Q: The target is the ribbon-helix-helix domain antitoxin of a Corynebacterium durum toxin-antitoxin system: MIYRDTVTRKELIDGIELLRSATMEESEESALLERLERGVSDPALSDYIVWSDMTATEIVRIVEAHQPIALS

The starting binder is a nanobody: QVQLVESGGGMVQPGGSLRLSCAASGFKFRHRPMAWVRRAPGKGPEWVSTISGRSGKIYYADSVKGRFTISRDNAKNTLYLQMNSLKPEDTALYYCARPSFRSKSRRDVGYGYWGQGTQVTVSS

The two are predicted to dock like this:
Amino acid sequence: MIYRDTVTRKELIDGIELLRSATMEESEESALLERLERGVSDPALSDYIVWSDMTATEIVRIVEAHQPIALS
Amino acid sequence: QVQLVESGGGMVQPGGSLRLSCAASGFKFRHRPMAWVRRAPGKGPEWVSTISGRSGKIYYADSVKGRFTISRDNAKNTLYLQMNSLKPEDTALYYCARPSFRSKSRRDVGYGYWGQGTQVTVSS
Repeated sequence: MIYRDTVTRKELIDGIELLRSATMEESEESALLERLERGVSDPALSDYIVWSDMTATEIVRIVEAHQPIALS
Repeated sequence: QVQLVESGGGMVQPGGSLRLSCAASGFKFRHRPMAWVRRAPGKGPEWVSTISGRSGKIYYADSVKGRFTISRDNAKNTLYLQMNSLKPEDTALYYCARPSFRSKSRRDVGYGYWGQGTQVTVSS
């Protein structure tokens, strides 16, 4: 993984778990989500976090497998 | 502070149409999945529709598919619900909601933030 404007696998897992804990102030929550979304190519990251019962590890596996070329 | 304010409700005859709006403020609207939820008289909340923040994904309850269209305008921080072919069973208080990261399902109606709701009444 490239670390400049991206996140590591560990940061992604930890960040998803932290978001799901719902323990942060609004500005902190927004900043964390924005950082994670910059670090993955899959635009559905927030959807997986909000709308699925997948574990953080399962979500990361899906976003890592996401192809940059969109399929219709 | 997160605020969600719904408008556009009213009384309409069966077969009619309404467009609901939800003005959002106090958070980065374009990053957040959003939902419409309704509460019919004497009933608990019922999920209606959900739209992703960024992925273009849209979901509908079976009871409204083909009749309702969710949309958003991220430049105006506004969520919309176009309701066509309205039926008496669509009568409800309609809420704009920002799902909590604890939801774990697009049908989970225990959302973190809700508006005050806008009343839709469909009757002859």

Numbering each chain sequentially, where do they meet?

A: The target's site is largely helical. It includes acidic E26, E29, E34 and E37, hydrophobic L19, L33, I49, V50 and W51, and neighbouring loops. All structures and binding outcomes here come from computation, not measurement.

Q: Does S105->L, in the binder's CDR3, improve binding?

A: No, predicted binding is neither better nor worse, so the start remains the running best. Serine's backbone hydrogen bond to target V50 gives way to a leucine that only grazes V50 and W51. Binder K104 also loses contact with the like-charged target R20, which may compensate.

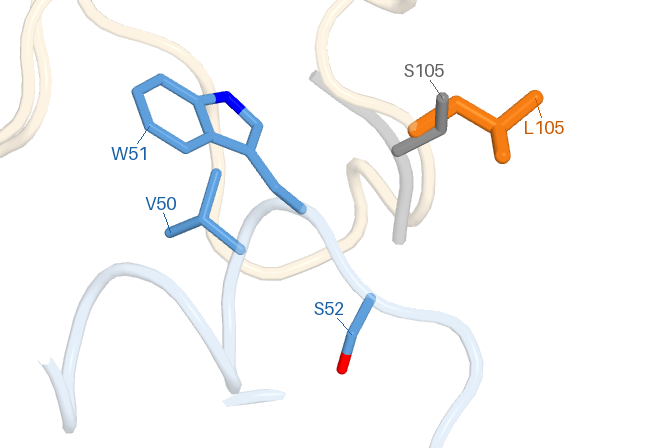
S105->L beside target V50, W51 and S52, with the old side chain gray, the new one orange and target residues blue. Each close-up shows one of several predicted models, with close polar atoms joined by dashes; some don't hold up in repeat predictions, and the text doesn't count them.

Q: Does K104->R, next door, impair binding?

A: No, it improves predicted binding, and this design becomes the running best. Like lysine, arginine lies against target R20 and D53 and makes backbone hydrogen bonds with V50 and D53. It adds packing and a backbone bond with target S52, and that fuller fit may outweigh any repulsion from R20.

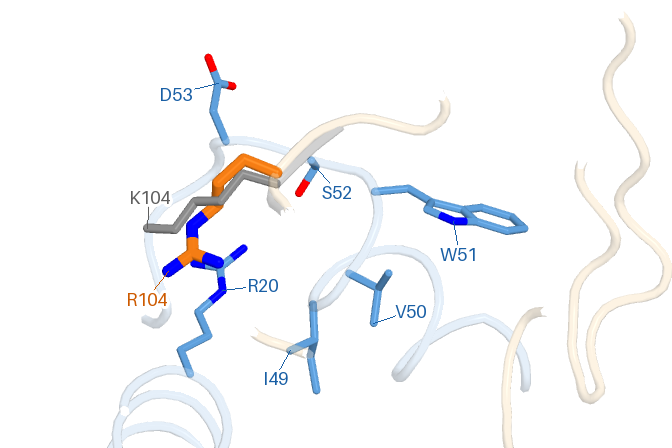
K104->R with target R20 and I49 through D53.

Q: Will the target be bound less tightly after R106->P in CDR3?

A: Yes, less tightly in the prediction. Either residue rests against target W51, but binder P33 and P99 lose their contacts with target S46 and V50 respectively, and binder H31 loses its hydrogen bond to target E37. Proline's rigidity may shift how the loops sit.

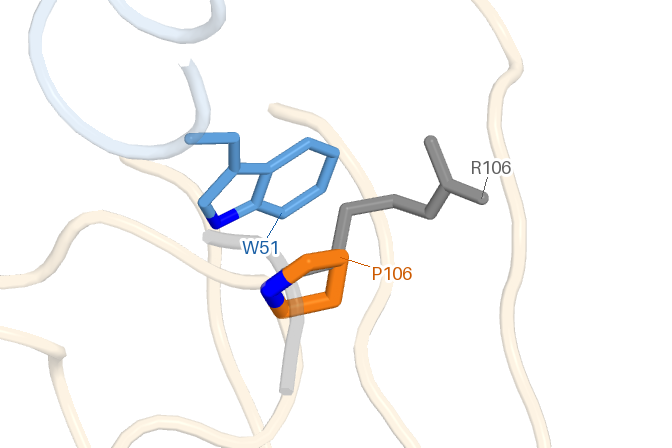
R106->P beside target W51.

Q: Is S55->T, in CDR2, an improvement?

A: No, a predicted regression. Threonine keeps serine's packing against target P43 and A44 and its hydrogen bond to D47. Binder S52 gains a bond to D47, while binder P33 and R104 each lose some packing. These mixed changes offer no clear explanation.

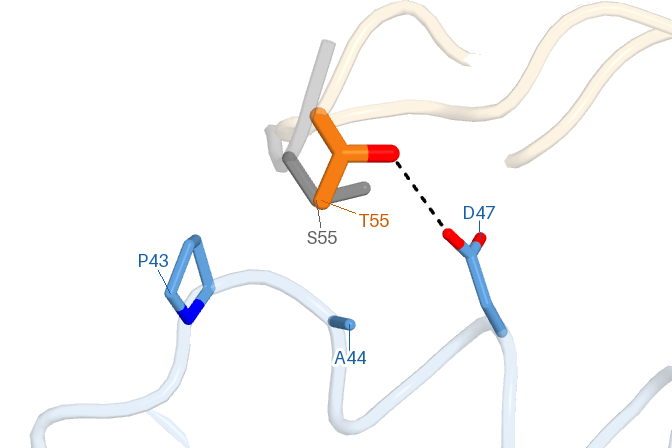
S55->T with target P43, A44 and D47.

Q: Does S55->P impair binding?

A: Yes, predicted binding is severely impaired, and the binder cannot be placed reliably. Proline lacks both a hydroxyl and a backbone NH to offer target D47. Taken with threonine, this suggests the position suits a small, unbranched hydrogen bond donor.

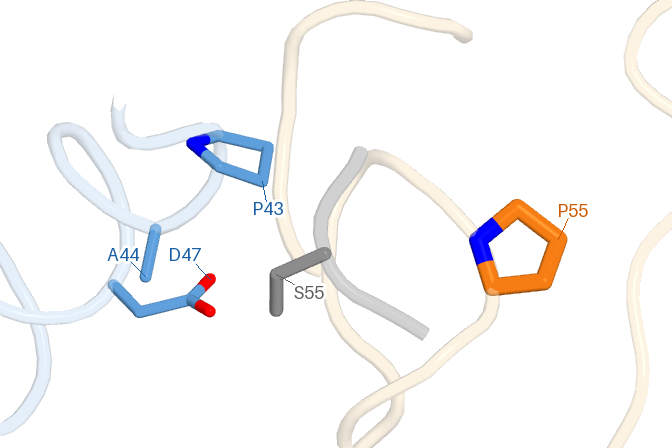
S55->P laid onto the earlier design's pose, near target P43, A44 and D47.

Q: Will binding be looser after P99->I in CDR3?

A: Yes, it is expected to be looser. Isoleucine keeps proline's contact with target V50 and also reaches W51, but binder R104 loses its packing against target S52 and D53 and its backbone bond to D53. Proline may hold the loop in a shape that serves those contacts.

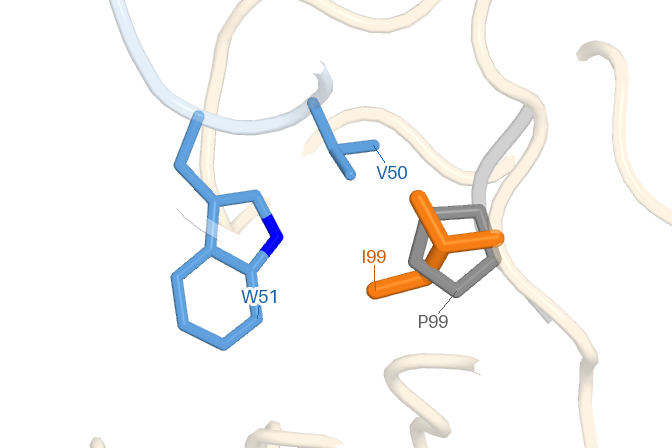
P99->I beside target V50 and W51.

Q: Does K57->I, in CDR2, make a better binder?

A: No, modelled binding is about the same, and lysine stays. It only brushes target A44, D47 and Y48, whereas isoleucine settles against W51. Binder R104 loses its backbone bond to target S52, possibly offsetting the gain.

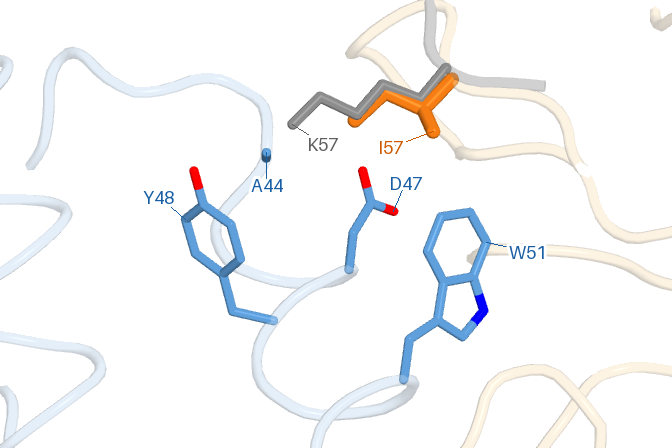
K57->I with target A44, D47, Y48 and W51.

Q: Does H31->F, in CDR1, harm binding?

A: No, computed binding improves, and F31 joins R104 in the running best. Histidine touches target E34 and hydrogen bonds to E37. Phenylalanine lies across L33, E34 and E37, with a backbone hydrogen bond to target S46. Its larger nonpolar ring plausibly covers this helix better, although binder R104 gives up backbone bonds to target S52 and D53.

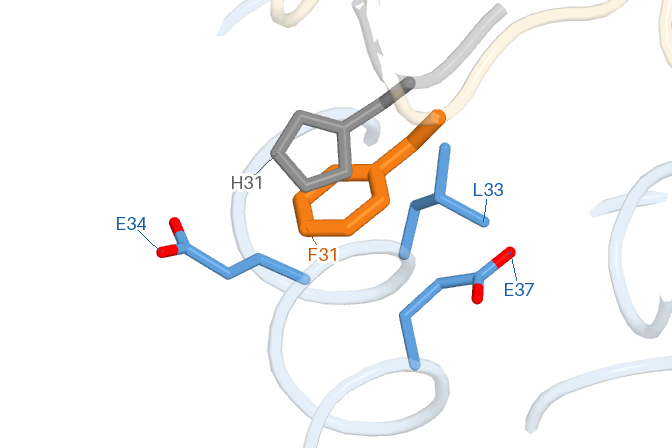
H31->F with target L33, E34 and E37.

Q: Will the target be held less tightly after F101->I in CDR3?

A: Yes, far less tightly by prediction, with no dependable arrangement of the complex. Phenylalanine nestles among target L19, E29, L33, I49 and V50. The smaller, branched isoleucine probably cannot span this mostly hydrophobic pocket.

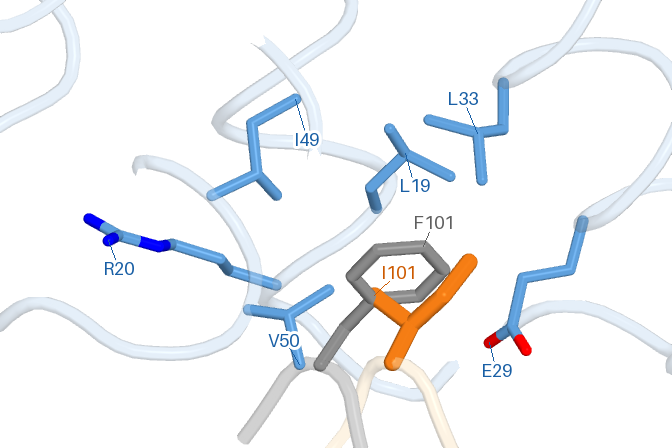
F101->I among target L19, E29, L33, I49 and V50.

Q: Does R102->W, also in CDR3, represent an improvement?

A: No, a large predicted regression. In the running best, arginine contacts target A22 and hydrogen bonds to the backbone of S21. Tryptophan merely skims R20 and A22, and binder S103 and R104 lose some packing. A flexible polar side chain seems to fit here better than a bulky ring.

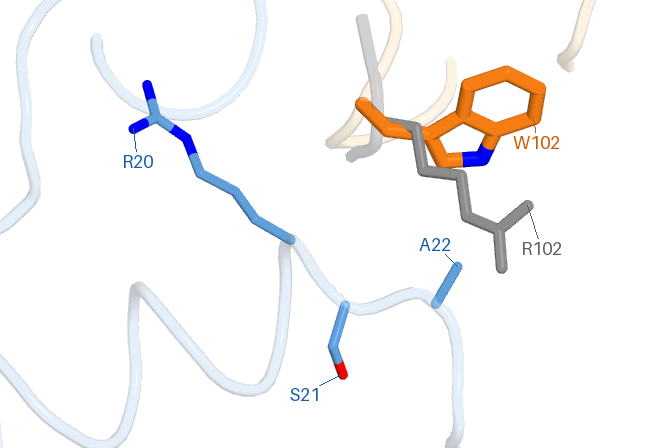
R102->W beside target R20, S21 and A22.

Q: Does R104->P impair binding?

A: Yes, heavily in the prediction. Arginine's packing against target R20, S52 and D53 disappears, as does its backbone bond to V50, and proline makes no lasting contact. With no backbone NH, it is probably ill suited to pairing with this stretch of the target.

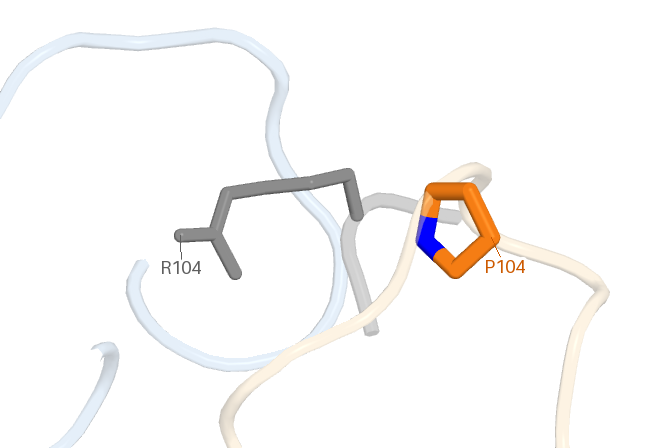
R104->P with the old binder laid onto the new pose and no target residue near enough to draw.

Q: Will binding be weaker after F101->L?

A: Yes, it is predicted to be much weaker. Leucine still meets target L19, E29 and I49 but misses L33 and V50. As with isoleucine, hydrophobicity alone appears insufficient without the ring's size and shape.

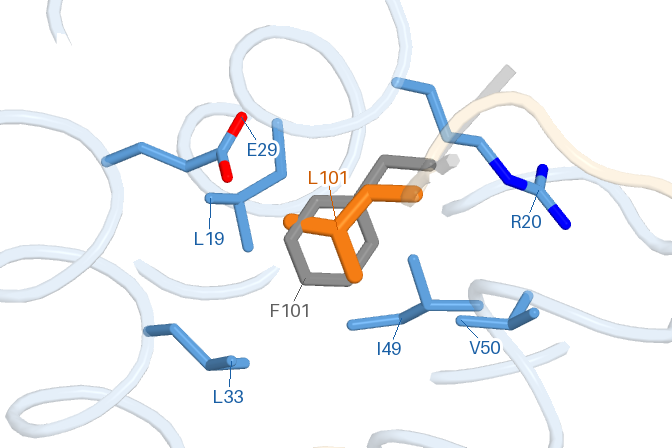
F101->L among target L19, E29, L33, I49 and V50.

Q: Is R98->K, at the base of CDR3, an improvement?

A: No, a steep regression in computed binding. Lysine keeps both salt bridges, to target E26 and E29, and CDR1 even gains contacts, though binder K57 leaves target W51. The contacts do not explain so large a drop. Arginine's broad guanidinium group may bridge the glutamates with better geometry.

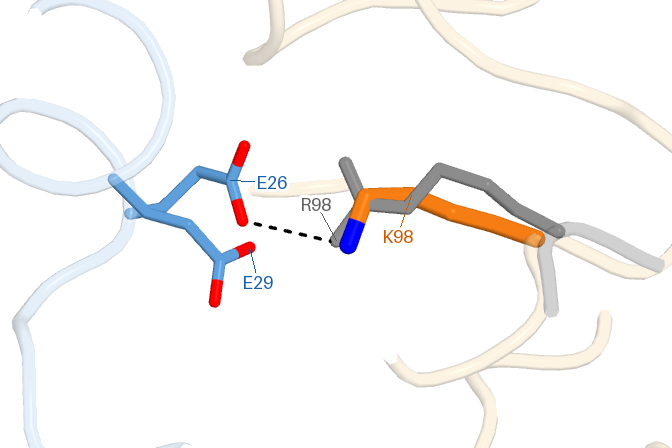
R98->K with target E26 and E29.

Q: Does R104->N hurt binding?

A: Yes, predicted binding falls sharply. Asparagine preserves the backbone bond to target V50 but loses the packing against target R20, S52 and D53. Since lysine and arginine both fare better than asparagine or proline, side chain length appears to matter.

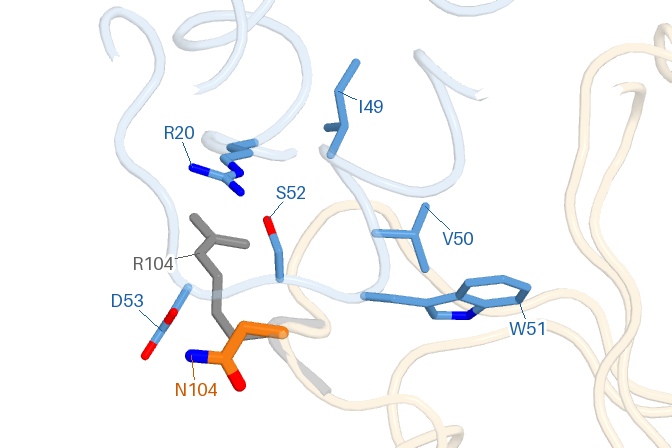
R104->N with target R20 and I49 through D53.

Q: Will the target be bound less tightly after K28->T in CDR1?

A: No, more tightly according to the prediction, so T28 enters the running best. Lysine forms a salt bridge with target E34, which threonine hardly reaches. No other contact changes, leaving the gain unexplained, although exposed salt bridges often contribute little.

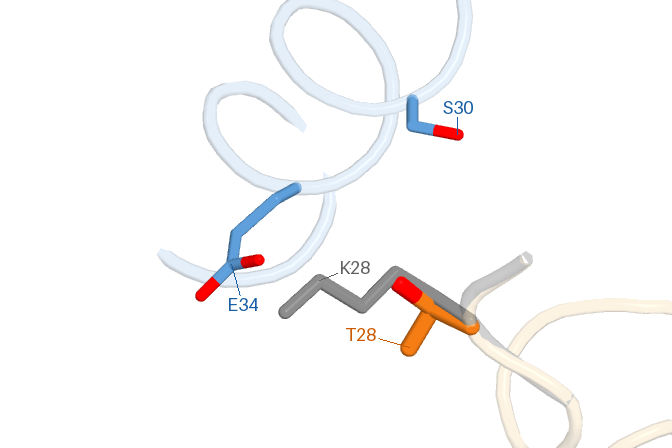
K28->T beside target S30 and E34.

Q: With T28 in place, does F101->I improve binding?

A: No, it is again a large predicted regression. Isoleucine touches target L19, E29 and L33 but loses I49 and V50. CDR1 contacts shift too, with binder F31 leaving target L33 and S46. The pocket still seems to need phenylalanine's reach.

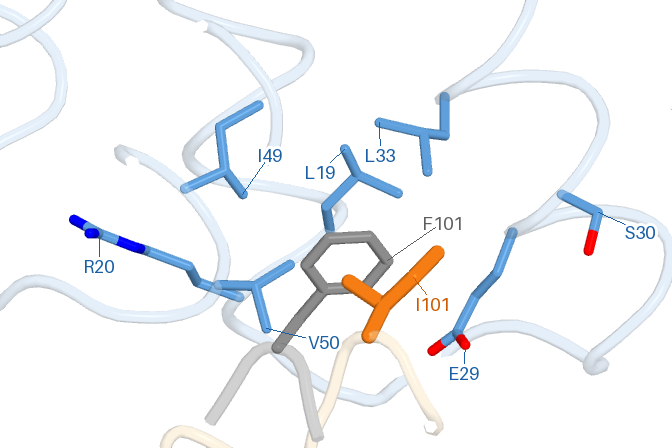
F101->I among target L19, E29, S30, L33, I49 and V50.

Q: Which design is best overall?

A: The one with the substitutions K28->T + H31->F + K104->R. Its interface is modelled confidently, and it is predicted to bind far better than the start: QVQLVESGGGMVQPGGSLRLSCAASGFTFRFRPMAWVRRAPGKGPEWVSTISGRSGKIYYADSVKGRFTISRDNAKNTLYLQMNSLKPEDTALYYCARPSFRSRSRRDVGYGYWGQGTQVTVSS

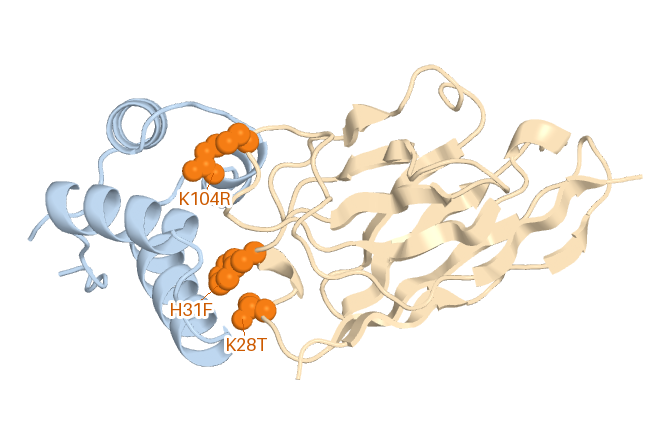
The whole final complex, with the target pale blue, the binder pale orange and the substituted side chains as orange spheres.

Q: What does this target want from a binder?

A: The predictions favor phenylalanine at binder position 101, filling the hydrophobic pocket, and at 31, covering the helix around target L33. They favor arginine at 98 against target E26 and E29, at 102 beside target A22, and at 104, where a long side chain reaches target R20, S52 and D53 while the backbone pairs with V50. Serine suits position 55 near target D47, proline suits 99, and threonine is preferred to lysine at 28. Residues from all three binder loops surround target W51, but extra contact there from isoleucine at 57 or 99 brings no predicted gain.

The predictions disfavor proline at binder positions 55, 104 and 106, smaller aliphatic residues at 101, tryptophan at 102 and a short side chain at 104. Even conservative substitutions that keep a residue's contacts, such as R98->K and S55->T, can weaken computed binding.